# Reading a modelled interface: a small binder against a bacterial substrate-binding domain

A lone cysteine at the start of a β-strand, followed by a glycine and a phenylalanine, is the most distinctive feature of this site. It belongs to a substrate-binding domain-containing protein from Lactiplantibacillus plantarum, and the sequence used may be one domain of it. The binder is a 78-residue minibinder.

Target sequence: MDREGDLNLKVGYFSIFDGVLMRDLILSYTRAKVNPTIHFSTIEESVEHLLADLSLSKVDCGFINNYGEYHFINRSLFNFVDVYENEMVLAISRLNPLSEKTLITENDLIGNQLLYYSTEVSDYMRETFLETIGNENIQHSIKRVSSIEQLMIECSLGSGLAYVTKGLYERSLSCDPNLVFRKILSTKERQNTSCN

Starting binder sequence: MSNPKLKFKFVFPPTVSADKVDEAVKEALEEAGEEDVEAIFVFINPKDDDDDDEVRLWIAALKNDGSFKFFEFTIDKK

Co-folded model of the target and the binder:
Amino acid sequence: MDREGDLNLKVGYFSIFDGVLMRDLILSYTRAKVNPTIHFSTIEESVEHLLADLSLSKVDCGFINNYGEYHFINRSLFNFVDVYENEMVLAISRLNPLSEKTLITENDLIGNQLLYYSTEVSDYMRETFLETIGNENIQHSIKRVSSIEQLMIECSLGSGLAYVTKGLYERSLSCDPNLVFRKILSTKERQNTSCN
Amino acid sequence: MSNPKLKFKFVFPPTVSADKVDEAVKEALEEAGEEDVEAIFVFINPKDDDDDDEVRLWIAALKNDGSFKFFEFTIDKK
């Protein structure tokens, strides 16, 4: 008999949409009833916090996004495996005239508050979202919201545009009939823009 | 081709060789049918009862139909 018979895995993730993906994995593993039995515990934290916890063995593994270079992170201290890609989209209130456009450009964001979700303050998280969309045009108009409910409410009332993964939109925001999702053309993907 | 995408990376301590993890992922993709796999999740348990030289690696391949196929590997540290 091994020492415990069961295994314990502490998993960190950087945002709620990573947590939903991880939840689905954990549920599927548990339902399959395969050996070994694994007991999962999870924690949502910033990328900086997650990497520190990995270094201190407070968590065993984690999910993070990769938006290019982690210049202030010593990459030799960590192993990375690509796991999943998810599109970034905008959730837009039907009260906002942008909801009537089929293609949203970076210039369309000028004059609008951009909202993003993060459970804790993180300069890295803020900069990561800005880099996804070519931050030159909107870096003074971005606001963190620490609650998905608050994000949905503020977005639905037209107070800002929610910049989220498509997965987060589908799982958390799509239930609001006053919201639509729209794809956004970013500076990083101008050469790959699809036309409607 | 499409909108900006957020890439997710699995992060784990350097006690495990990235090359051996990549080999295990490649094997899992081949067994699961690479065209049918949407995502790969990798789990490492550093509390494995073999603190000495080996770790267990669990790989879950999320298939396009929403199901998972699971694999277990034992790999050497470093």
């Amino acid at each position: 008999m091994d020492r415990e018979g069961d295994l314990n895995l502490k998993v960190g993730y950087f945002s709620i949409f990573d947590g939903v993906l991880m939840r689905d994995l954990i549920l599927s593993y548990t339902r399959a009833k395969v050996n070994p039995t694994i007991h999962f515990s999870t924690i949502e934290e910033s990328v900086e916090h997650l990497l520190a916890d990995l270094s201190l063995s407070k968590v065993d593994c984690g999910f993070i996004n990769n938006y290019g270079e982690y210049h202030f992170i010593n990459r030799s201290l960590f192993n990375f495996v690509d796991v999943y890609e998810n599109e970034m989209v905008l959730a837009i209130s039907r009260l906002n005239p942008l909801s009537e456009k089929t293609l949203i450009t970076e210039n369309d964001l000028i004059g609008n508050q951009l909202l993003y979700y993060s459970t804790e303050v993180s300069d890295y998280m803020r900069e990561t979202f800005l880099e996804t969309i070519g931050n030159e045009n909107i870096q003074h108009s971005i606001k963190r919201v620490s609650s998905i409910e608050q994000l949905m409410i503020e977005c639905s009332l037209g107070s800002g545009l929610a910049y989220v993964t498509k997965g987060l939109y589908e799982r958390s925001l799509s239930c609001d009939p006053n919201l639509v999702f729209r794809k956004i053309l970013s500076t990083k993907e101008r050469q790959n823009t699809s036309c409607n | 081709m499409s909108n900006p995408k957020l890439k997710f990376k699995f992060v784990f301590p350097p006690t495990v060789s990235a090359d051996k993890v990549d080999e295990a992922v490649k094997e899992a993709l081949e067994e699961a049918g690479e065209e049918d796999v949407e995502a790969i999740f990798v789990f490492i348990n550093p509390k494995d009862d073999d603190d000495d030289d080996e770790v267990r690696l669990w790989i879950a391949a999320l298939k396009n139909d929403g199901s998972f196929k699971f694999f277990e590997f034992t790999i050497d540290k470093k």

That cysteine is Cys61. Its strand continues through Gly62, Phe63, Ile64 and Asn65, and a second stretch of strand runs from Asn79 to Met88. Greasy residues such as Phe80 and Val81 sit there beside acidic ones such as Asp82, Glu85 and Glu87. Helices carrying Leu21, Met22 and Leu25 add another apolar surface.

Structures and outcomes alike are computed, not measured: each verdict on binding comes from how a structure prediction model rated the interface. For the starting design, the model gives no placement on the target that can be trusted, so its contacts can't be read.

## 1. Phenylalanine in place of Asn45

The mutation swaps a polar side chain for a large aromatic one on the binder's second strand. By the model, it is about as likely to bind as the parent sequence, which therefore stays as it is. Neither version has a trustworthy placement, so the contacts can't say why a change this large in character makes so little difference.

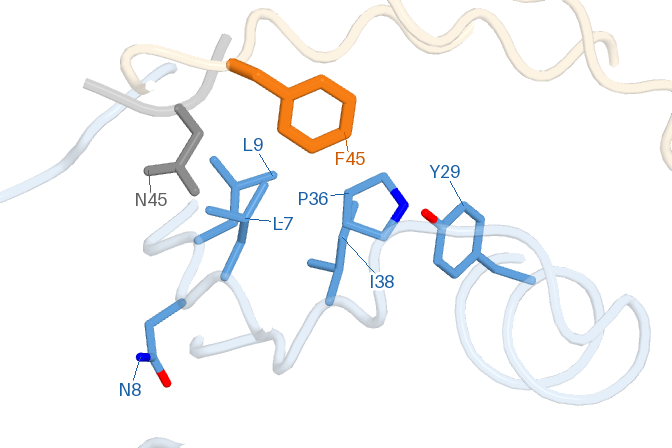
Close-up of phenylalanine in place of Asn45, with the old side chain gray, the new one orange and target residues including Leu7, Leu9, Tyr29 and Ile38 blue. These views use one predicted model apiece and draw its polar contacts as dashes; some don't hold up in repeat predictions, and the text doesn't count them.

## 2. Arginine in place of Phe12, methionine in place of Asp22

One mutation puts a positive charge on the first strand, and the other removes a negative charge from the first helix. Together they are less likely to bind, by the model, and the parent sequence is kept. No reliable pose exists before or after, so no contact explains the drop. Nor can it be assigned to either mutation.

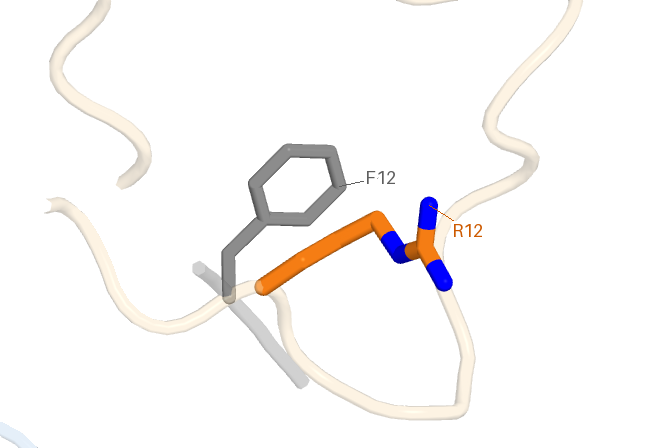
Close-up of arginine in place of Phe12, with the old binder laid onto the new pose and no target residue close enough to be drawn.

## 3. Glutamine in place of Phe12, glycine in place of Ala18

Position 12 now receives a polar, uncharged side chain, while the first helix gets a glycine. The model again calls the pair less likely to bind than the parent sequence, which carries on unchanged. Glycine generally loosens helices, and glutamine gives up an aromatic ring, so either could matter. With no dependable pose on either side, the contacts can't decide.

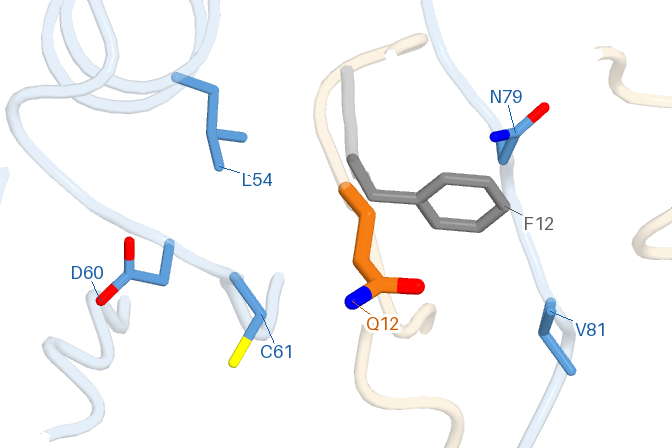
Close-up of glutamine in place of Phe12, with Leu54, Asp60, Cys61, Asn79 and Val81 of the target drawn.

## 4. Glutamate in place of Phe12, lysine in place of Ala39

Here position 12 turns negative, and a small residue on the second strand becomes a long, positive one. This pair is also less likely to bind, by the model, so neither mutation is carried forward. The contacts remain unreadable. Arginine, glutamine and glutamate have now all replaced Phe12 in designs that lost ground, but each came with a second mutation, so the case for an aromatic residue here is suggestive only.

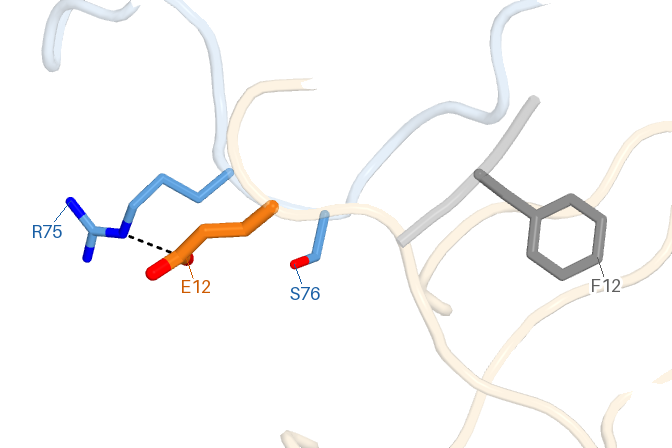
Close-up of glutamate in place of Phe12, with the old binder laid onto the new pose and Arg75 and Ser76 of the target drawn.

## 5. Leucine in place of Phe10

This single mutation on the first strand keeps the side chain apolar but makes it smaller. The model rates it more likely to bind, and it becomes the new parent sequence. Now there is a pose to read: Leu10 rests against the target's Cys61 and Phe63, and its backbone hydrogen-bonds with the backbone of Val81. The old contacts are unknown, so the comparison is one-sided, but a smaller apolar side chain may simply suit this spot better.

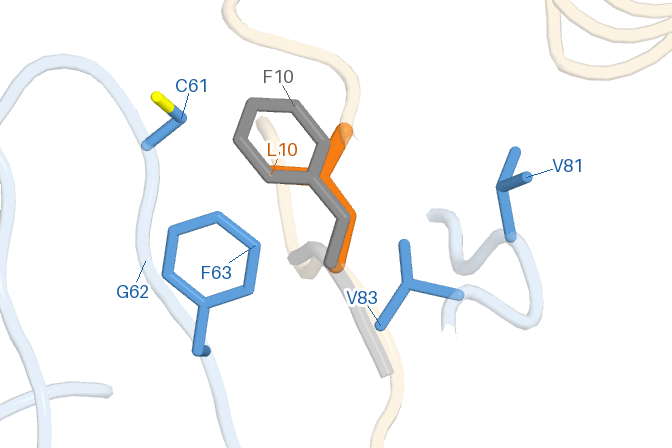
Close-up of leucine in place of Phe10, with Cys61, Gly62, Phe63, Val81 and Val83 of the target drawn.

## 6. Serine in place of Met1, arginine in place of Lys5

The first mutation trims an apolar side chain at the binder's tip, and the second exchanges one positive charge for another on the first strand. As a pair they are less likely to bind, by the model, and the parent sequence stands. Met1 had rested against the target's Leu185, which Ser1 only grazes. Lys5 had lain against Glu85, whereas Arg5 forms a salt bridge with Glu87. That new bridge evidently doesn't rescue the design. The lost apolar contact at Leu185 may contribute, though the two mutations can't be separated.

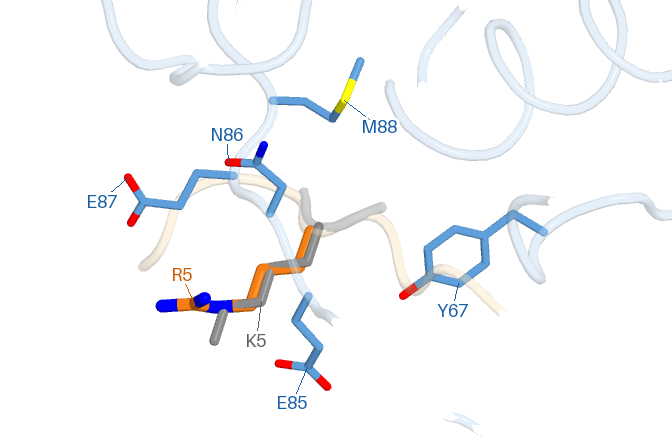
Close-up of arginine in place of Lys5, with Tyr67, Glu85, Asn86, Glu87 and Met88 of the target drawn.

## 7. Tyrosine in place of Phe8

On the first strand, this mutation keeps the aromatic ring and adds a hydroxyl. The result is more likely to bind, by the model, and tyrosine is carried forward. Phe8 already touched the target's Phe14, Tyr84 and Asn86, and its backbone paired with Val83 and Tyr84. Tyr8 keeps all of that, reaches Phe17 and Glu85 as well, and its side chain hydrogen-bonds to the backbone of Ile16. The likely reason is that added hydrogen bond, gained without giving up the aromatic contacts.

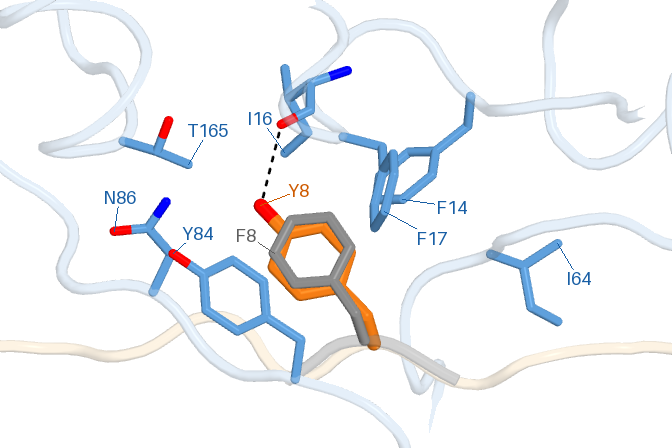
Close-up of tyrosine in place of Phe8, with target residues including Phe14, Ile16, Phe17, Tyr84 and Asn86 drawn.

## 8. Serine in place of Asn3, valine in place of Ile44

Both mutations shorten a side chain, one in the loop before the first strand and one on the second strand. The model finds the pair more likely to bind, so both enter the parent sequence. Ser3 keeps the hydrogen bond to the target's Glu87 that Asn3 made, and now lies against Glu87 rather than Lys183. Position 44 is marginal before and after, at the edge of Leu9, Asp60 and Cys61. Elsewhere, Ser2 gains backbone pairing with Ser186 and Tyr8 a hydrogen bond to Asn86, while Lys5 loses its salt bridge with Glu85. These mixed shifts don't show which mutation helps.

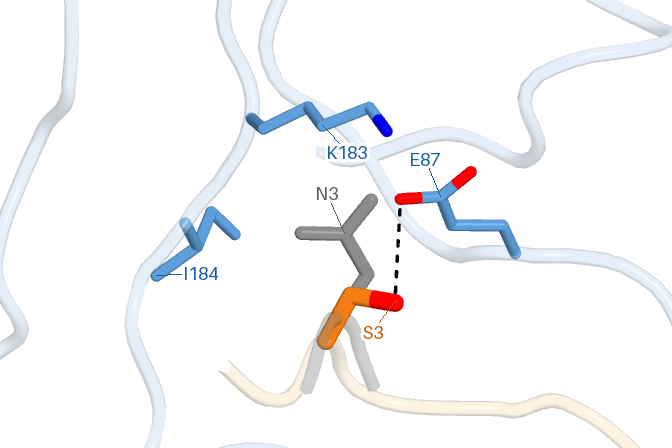
Close-up of serine in place of Asn3, with Glu87, Lys183 and Ile184 of the target drawn.

## 9. Leucine in place of Lys9, alanine in place of Pro14

One mutation removes a positive charge from the middle of the first strand, and the other replaces a proline in the loop after it. The pair is far less likely to bind, by the model, and the parent sequence is retained. Lys9 had made a salt bridge with the target's Asp82 while lying along Asn66 and Phe80. Leu9 keeps the backbone pairing with Ile64 and touches more residues, but can't make the salt bridge. Ala14 even gains backbone pairing with Leu77. Leaving Asp82 without its charged partner is a plausible cost, although two mutations changed at once.

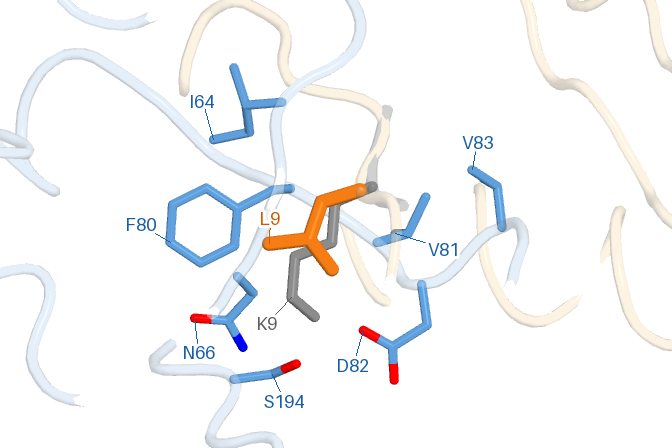
Close-up of leucine in place of Lys9, with target residues including Ile64, Asn66, Phe80 and Asp82 drawn.

## 10. Valine in place of Pro4, leucine in place of Trp58

The first mutation is in the loop leading into strand one, and the second shrinks a bulky aromatic on strand three. By the model, this combination is more likely to bind, and both mutations join the parent sequence. Val4 keeps its backbone pairing with the target's Met88 and its contact with Thr132, trading Ser186 for Arg190. Trp58 had touched Leu7, Leu9, Tyr29 and Ile38; Leu58 keeps the last two and adds Phe40. The binder's Glu72 also gains a salt bridge with Lys33. A smaller side chain at 58 may fit better among these apolar residues, but the credit can't be divided.

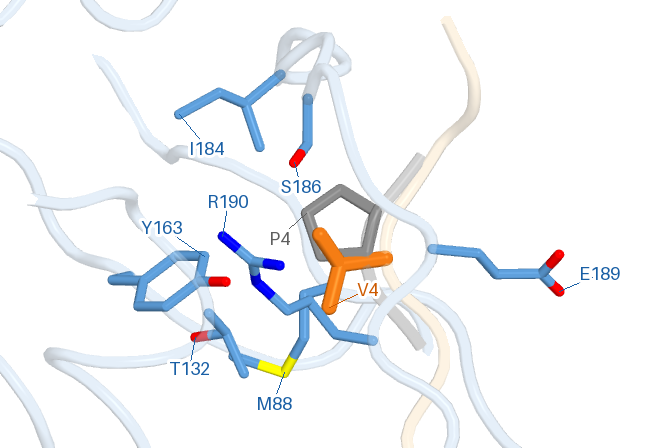
Close-up of valine in place of Pro4, with target residues including Met88, Thr132, Ser186 and Arg190 drawn.

## 11. Asparagine in place of Tyr8

Position 8 is revisited, this time exchanging the aromatic ring for a short polar side chain. The model considers the design less likely to bind, so tyrosine stays in the parent sequence. Asn8 retains the backbone pairing with the target's Val83 and Tyr84, but loses contact with Phe14 and Phe17 and the hydrogen bonds to Ile16 and Asn86. Since the strand pairing survives, the loss probably lies in the side chain, which is no longer aromatic.

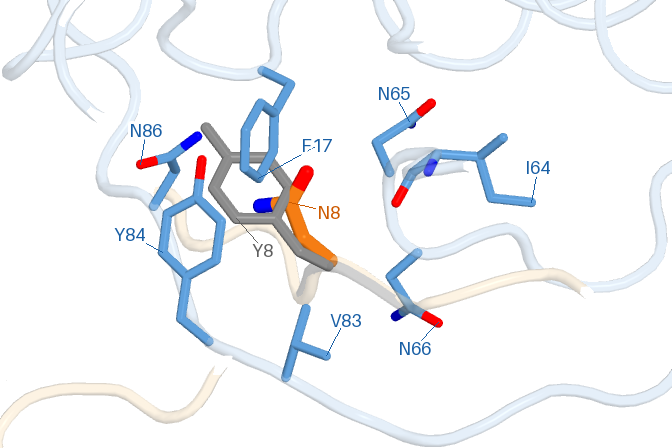
Close-up of asparagine in place of Tyr8, with target residues including Phe17, Val83, Tyr84 and Asn86 drawn.

## 12. Threonine in place of Leu6, histidine in place of Asn45

Near the beginning of strand one, an apolar side chain gives way to a smaller, partly polar one, while strand two receives a histidine. Together these are less likely to bind, by the model, and the parent sequence is unchanged. Leu6 had sat against the target's Ile16 and Met88. Thr6 keeps Met88 and the backbone pairing with Asn86, but exchanges Ile16 for Tyr67 and Asn86. His45 touches Leu9 as well as Leu7. Reduced apolar contact at position 6 may be the cost, with the second mutation leaving some doubt.

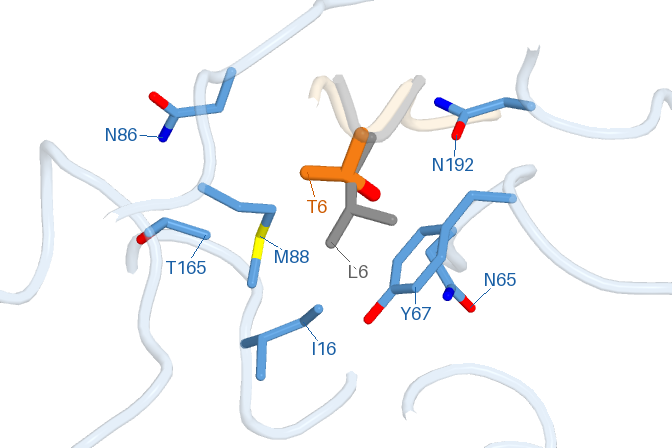
Close-up of threonine in place of Leu6, with target residues including Ile16, Tyr67, Asn86 and Met88 drawn.

## 13. Phenylalanine in place of Leu6, tyrosine in place of Ala18

Both positions get a large aromatic side chain, one on the first strand and one on the first helix. The model makes this pair far less likely to bind, and neither is kept. Yet the contacts grow: Phe6 still touches the target's Ile16 and Met88 and adds Asn65, Asn86 and Thr165, while Tyr18 adds Phe80 and Val81 to Asn79. Losses appear elsewhere, as Phe41 and Phe43 both leave Met22. The added bulk may disturb the fit, but the contacts alone don't explain so large a drop.

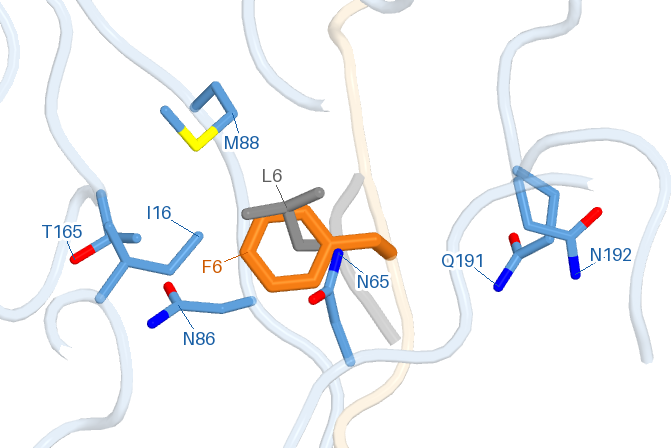
Close-up of phenylalanine in place of Leu6, with target residues including Ile16, Asn65, Met88 and Thr165 drawn.

## 14. Tyrosine in place of Phe43

This mutation on the second strand adds only a hydroxyl to an aromatic ring. Even so, the design is far less likely to bind, by the model, and Phe43 remains. Its surroundings on the target are mostly apolar: Leu9, Val11, Met22, Leu25, Phe40 and Phe63. Tyr43 keeps nearly all of them, losing Met22 and gaining Cys61, and no new hydrogen bond appears for it. A polar group placed among greasy neighbors without a partner is a reasonable explanation.

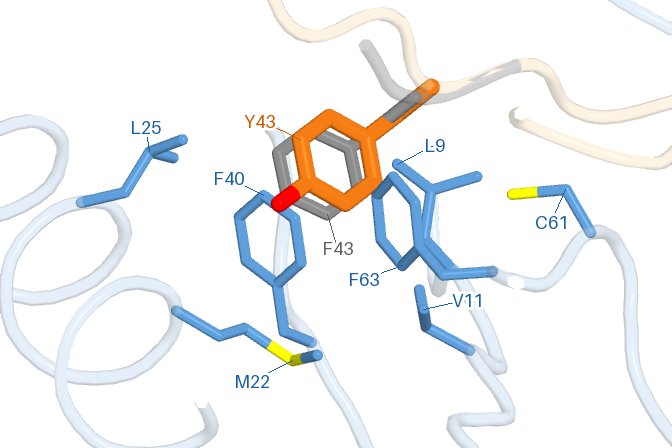
Close-up of tyrosine in place of Phe43, with target residues including Leu9, Met22, Leu25, Phe40 and Phe63 drawn.

## 15. Isoleucine in place of Lys9

Position 9 is now tested alone with a branched apolar side chain. It is far less likely to bind, by the model, and the parent sequence keeps its lysine. Ile9 preserves the backbone pairing with the target's Ile64 and touches Ile64, Asn66, Phe80 and Asp82. What it lacks is the salt bridge with Asp82. Extra apolar contact apparently doesn't compensate for that missing charge pair.

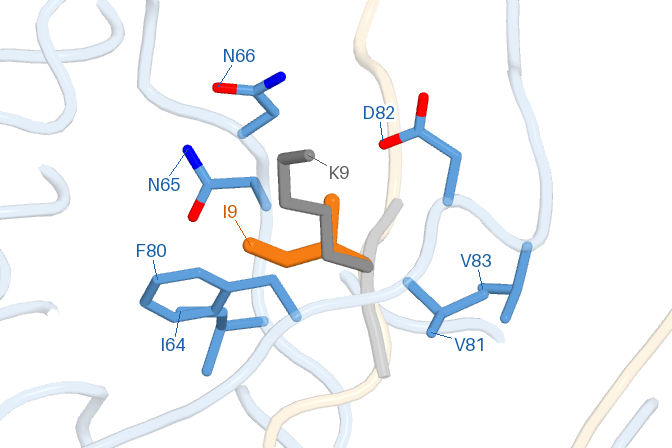
Close-up of isoleucine in place of Lys9, with target residues including Ile64, Asn66, Phe80 and Asp82 drawn.

## 16. Alanine in place of Lys9

The same lysine is cut back to a single methyl group. Once more the model sees a design far less likely to bind, and the mutation is dropped. Ala9 still pairs with the backbone of the target's Ile64 and touches Asn66, but contact with Phe80 and the salt bridge with Asp82 are gone. A small side chain and a large apolar one fare alike here, which points to the lost charge rather than to size.

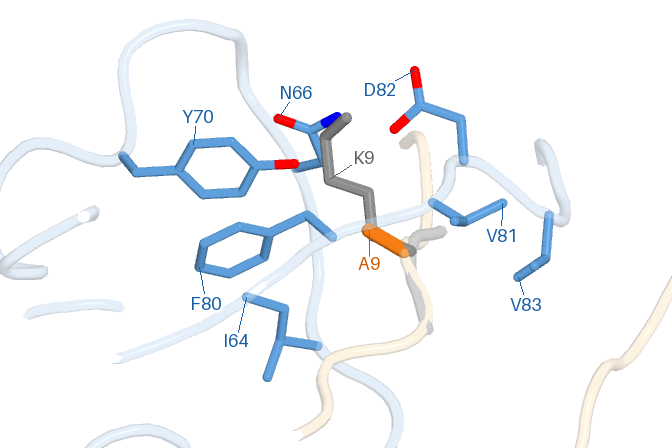
Close-up of alanine in place of Lys9, with target residues including Ile64, Asn66, Phe80 and Asp82 drawn.

## 17. Asparagine in place of Leu6

A polar side chain of similar size replaces leucine, with no second mutation to confuse matters. The outcome is far less likely to bind, by the model, so Leu6 stays. Asn6 keeps the backbone pairing with the target's Asn86 and gains a hydrogen bond to Tyr67, but loses Ile16. Swapping an apolar side chain for a polar one beside Ile16 and Met88 is the probable cost, and the new hydrogen bond doesn't cover it.

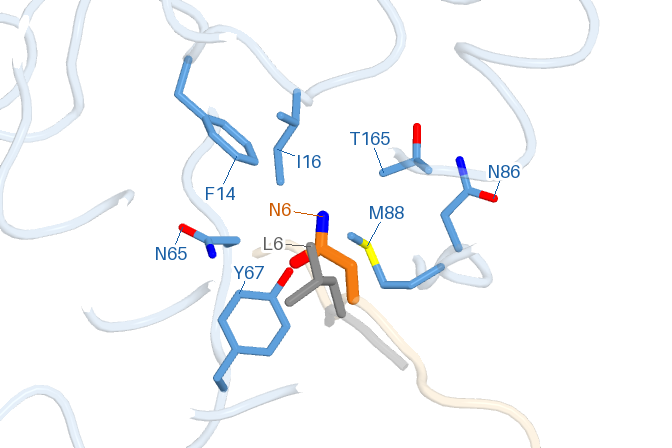
Close-up of asparagine in place of Leu6, with target residues including Ile16, Tyr67, Asn86 and Met88 drawn.

## The best design

The best design is the parent sequence set in trial 10. It carries Ser3, Val4, Tyr8, Leu10, Val44 and Leu58, and is far more likely to bind than the starting design, by the model, with a confidently predicted interface.

Final binder sequence: MSSVKLKYKLVFPPTVSADKVDEAVKEALEEAGEEDVEAIFVFVNPKDDDDDDEVRLLIAALKNDGSFKFFEFTIDKK

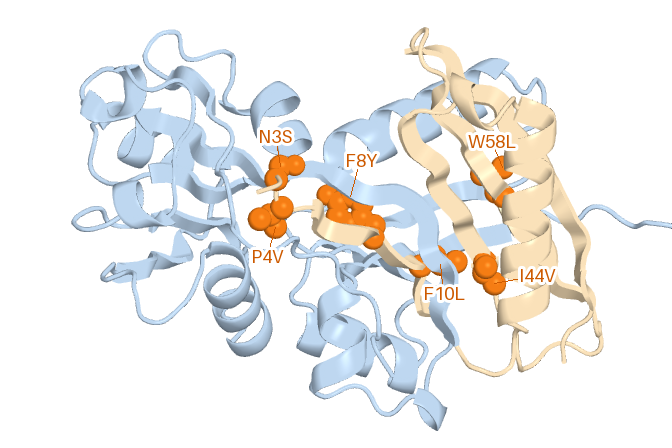
The whole final complex, with the target pale blue, the binder pale orange and the side chains that differ from the start shown as orange spheres.

## What this target wants from a binder

The predictions favor a first strand that pairs along the target's backbone, from Asn79 and Val81 to Asn86 on one side and at Gly62, Ile64 and Asn66 on the other. That pairing isn't enough alone: several mutations that keep it still lose heavily, so the side chains must suit their neighbors.

Position 9 is the clearest case. It wants a positive charge facing Asp82, and leucine, isoleucine and alanine all do far worse, the last two without any accompanying mutation. Position 8 wants an aromatic ring with a hydroxyl, near Phe14, Phe17 and the backbone of Ile16: tyrosine beats phenylalanine, and asparagine falls behind. Position 6 wants leucine against Ile16 and Met88. Asparagine alone is far worse there, while the poor results for threonine and phenylalanine carry the doubt of a second mutation.

Position 10 favors leucine over phenylalanine beside Cys61 and Phe63. Position 43 favors phenylalanine over tyrosine in the apolar pocket around Leu9, Leu25 and Phe63. Position 12 probably wants to stay aromatic, though every test there was paired. Valine at 4 and leucine at 58 are favored only as a pair, as are serine at 3 and valine at 44.

The predictions advise against removing the charge opposite Asp82, placing polar groups against the apolar patches at positions 6 and 43, and counting contacts as if more were always better.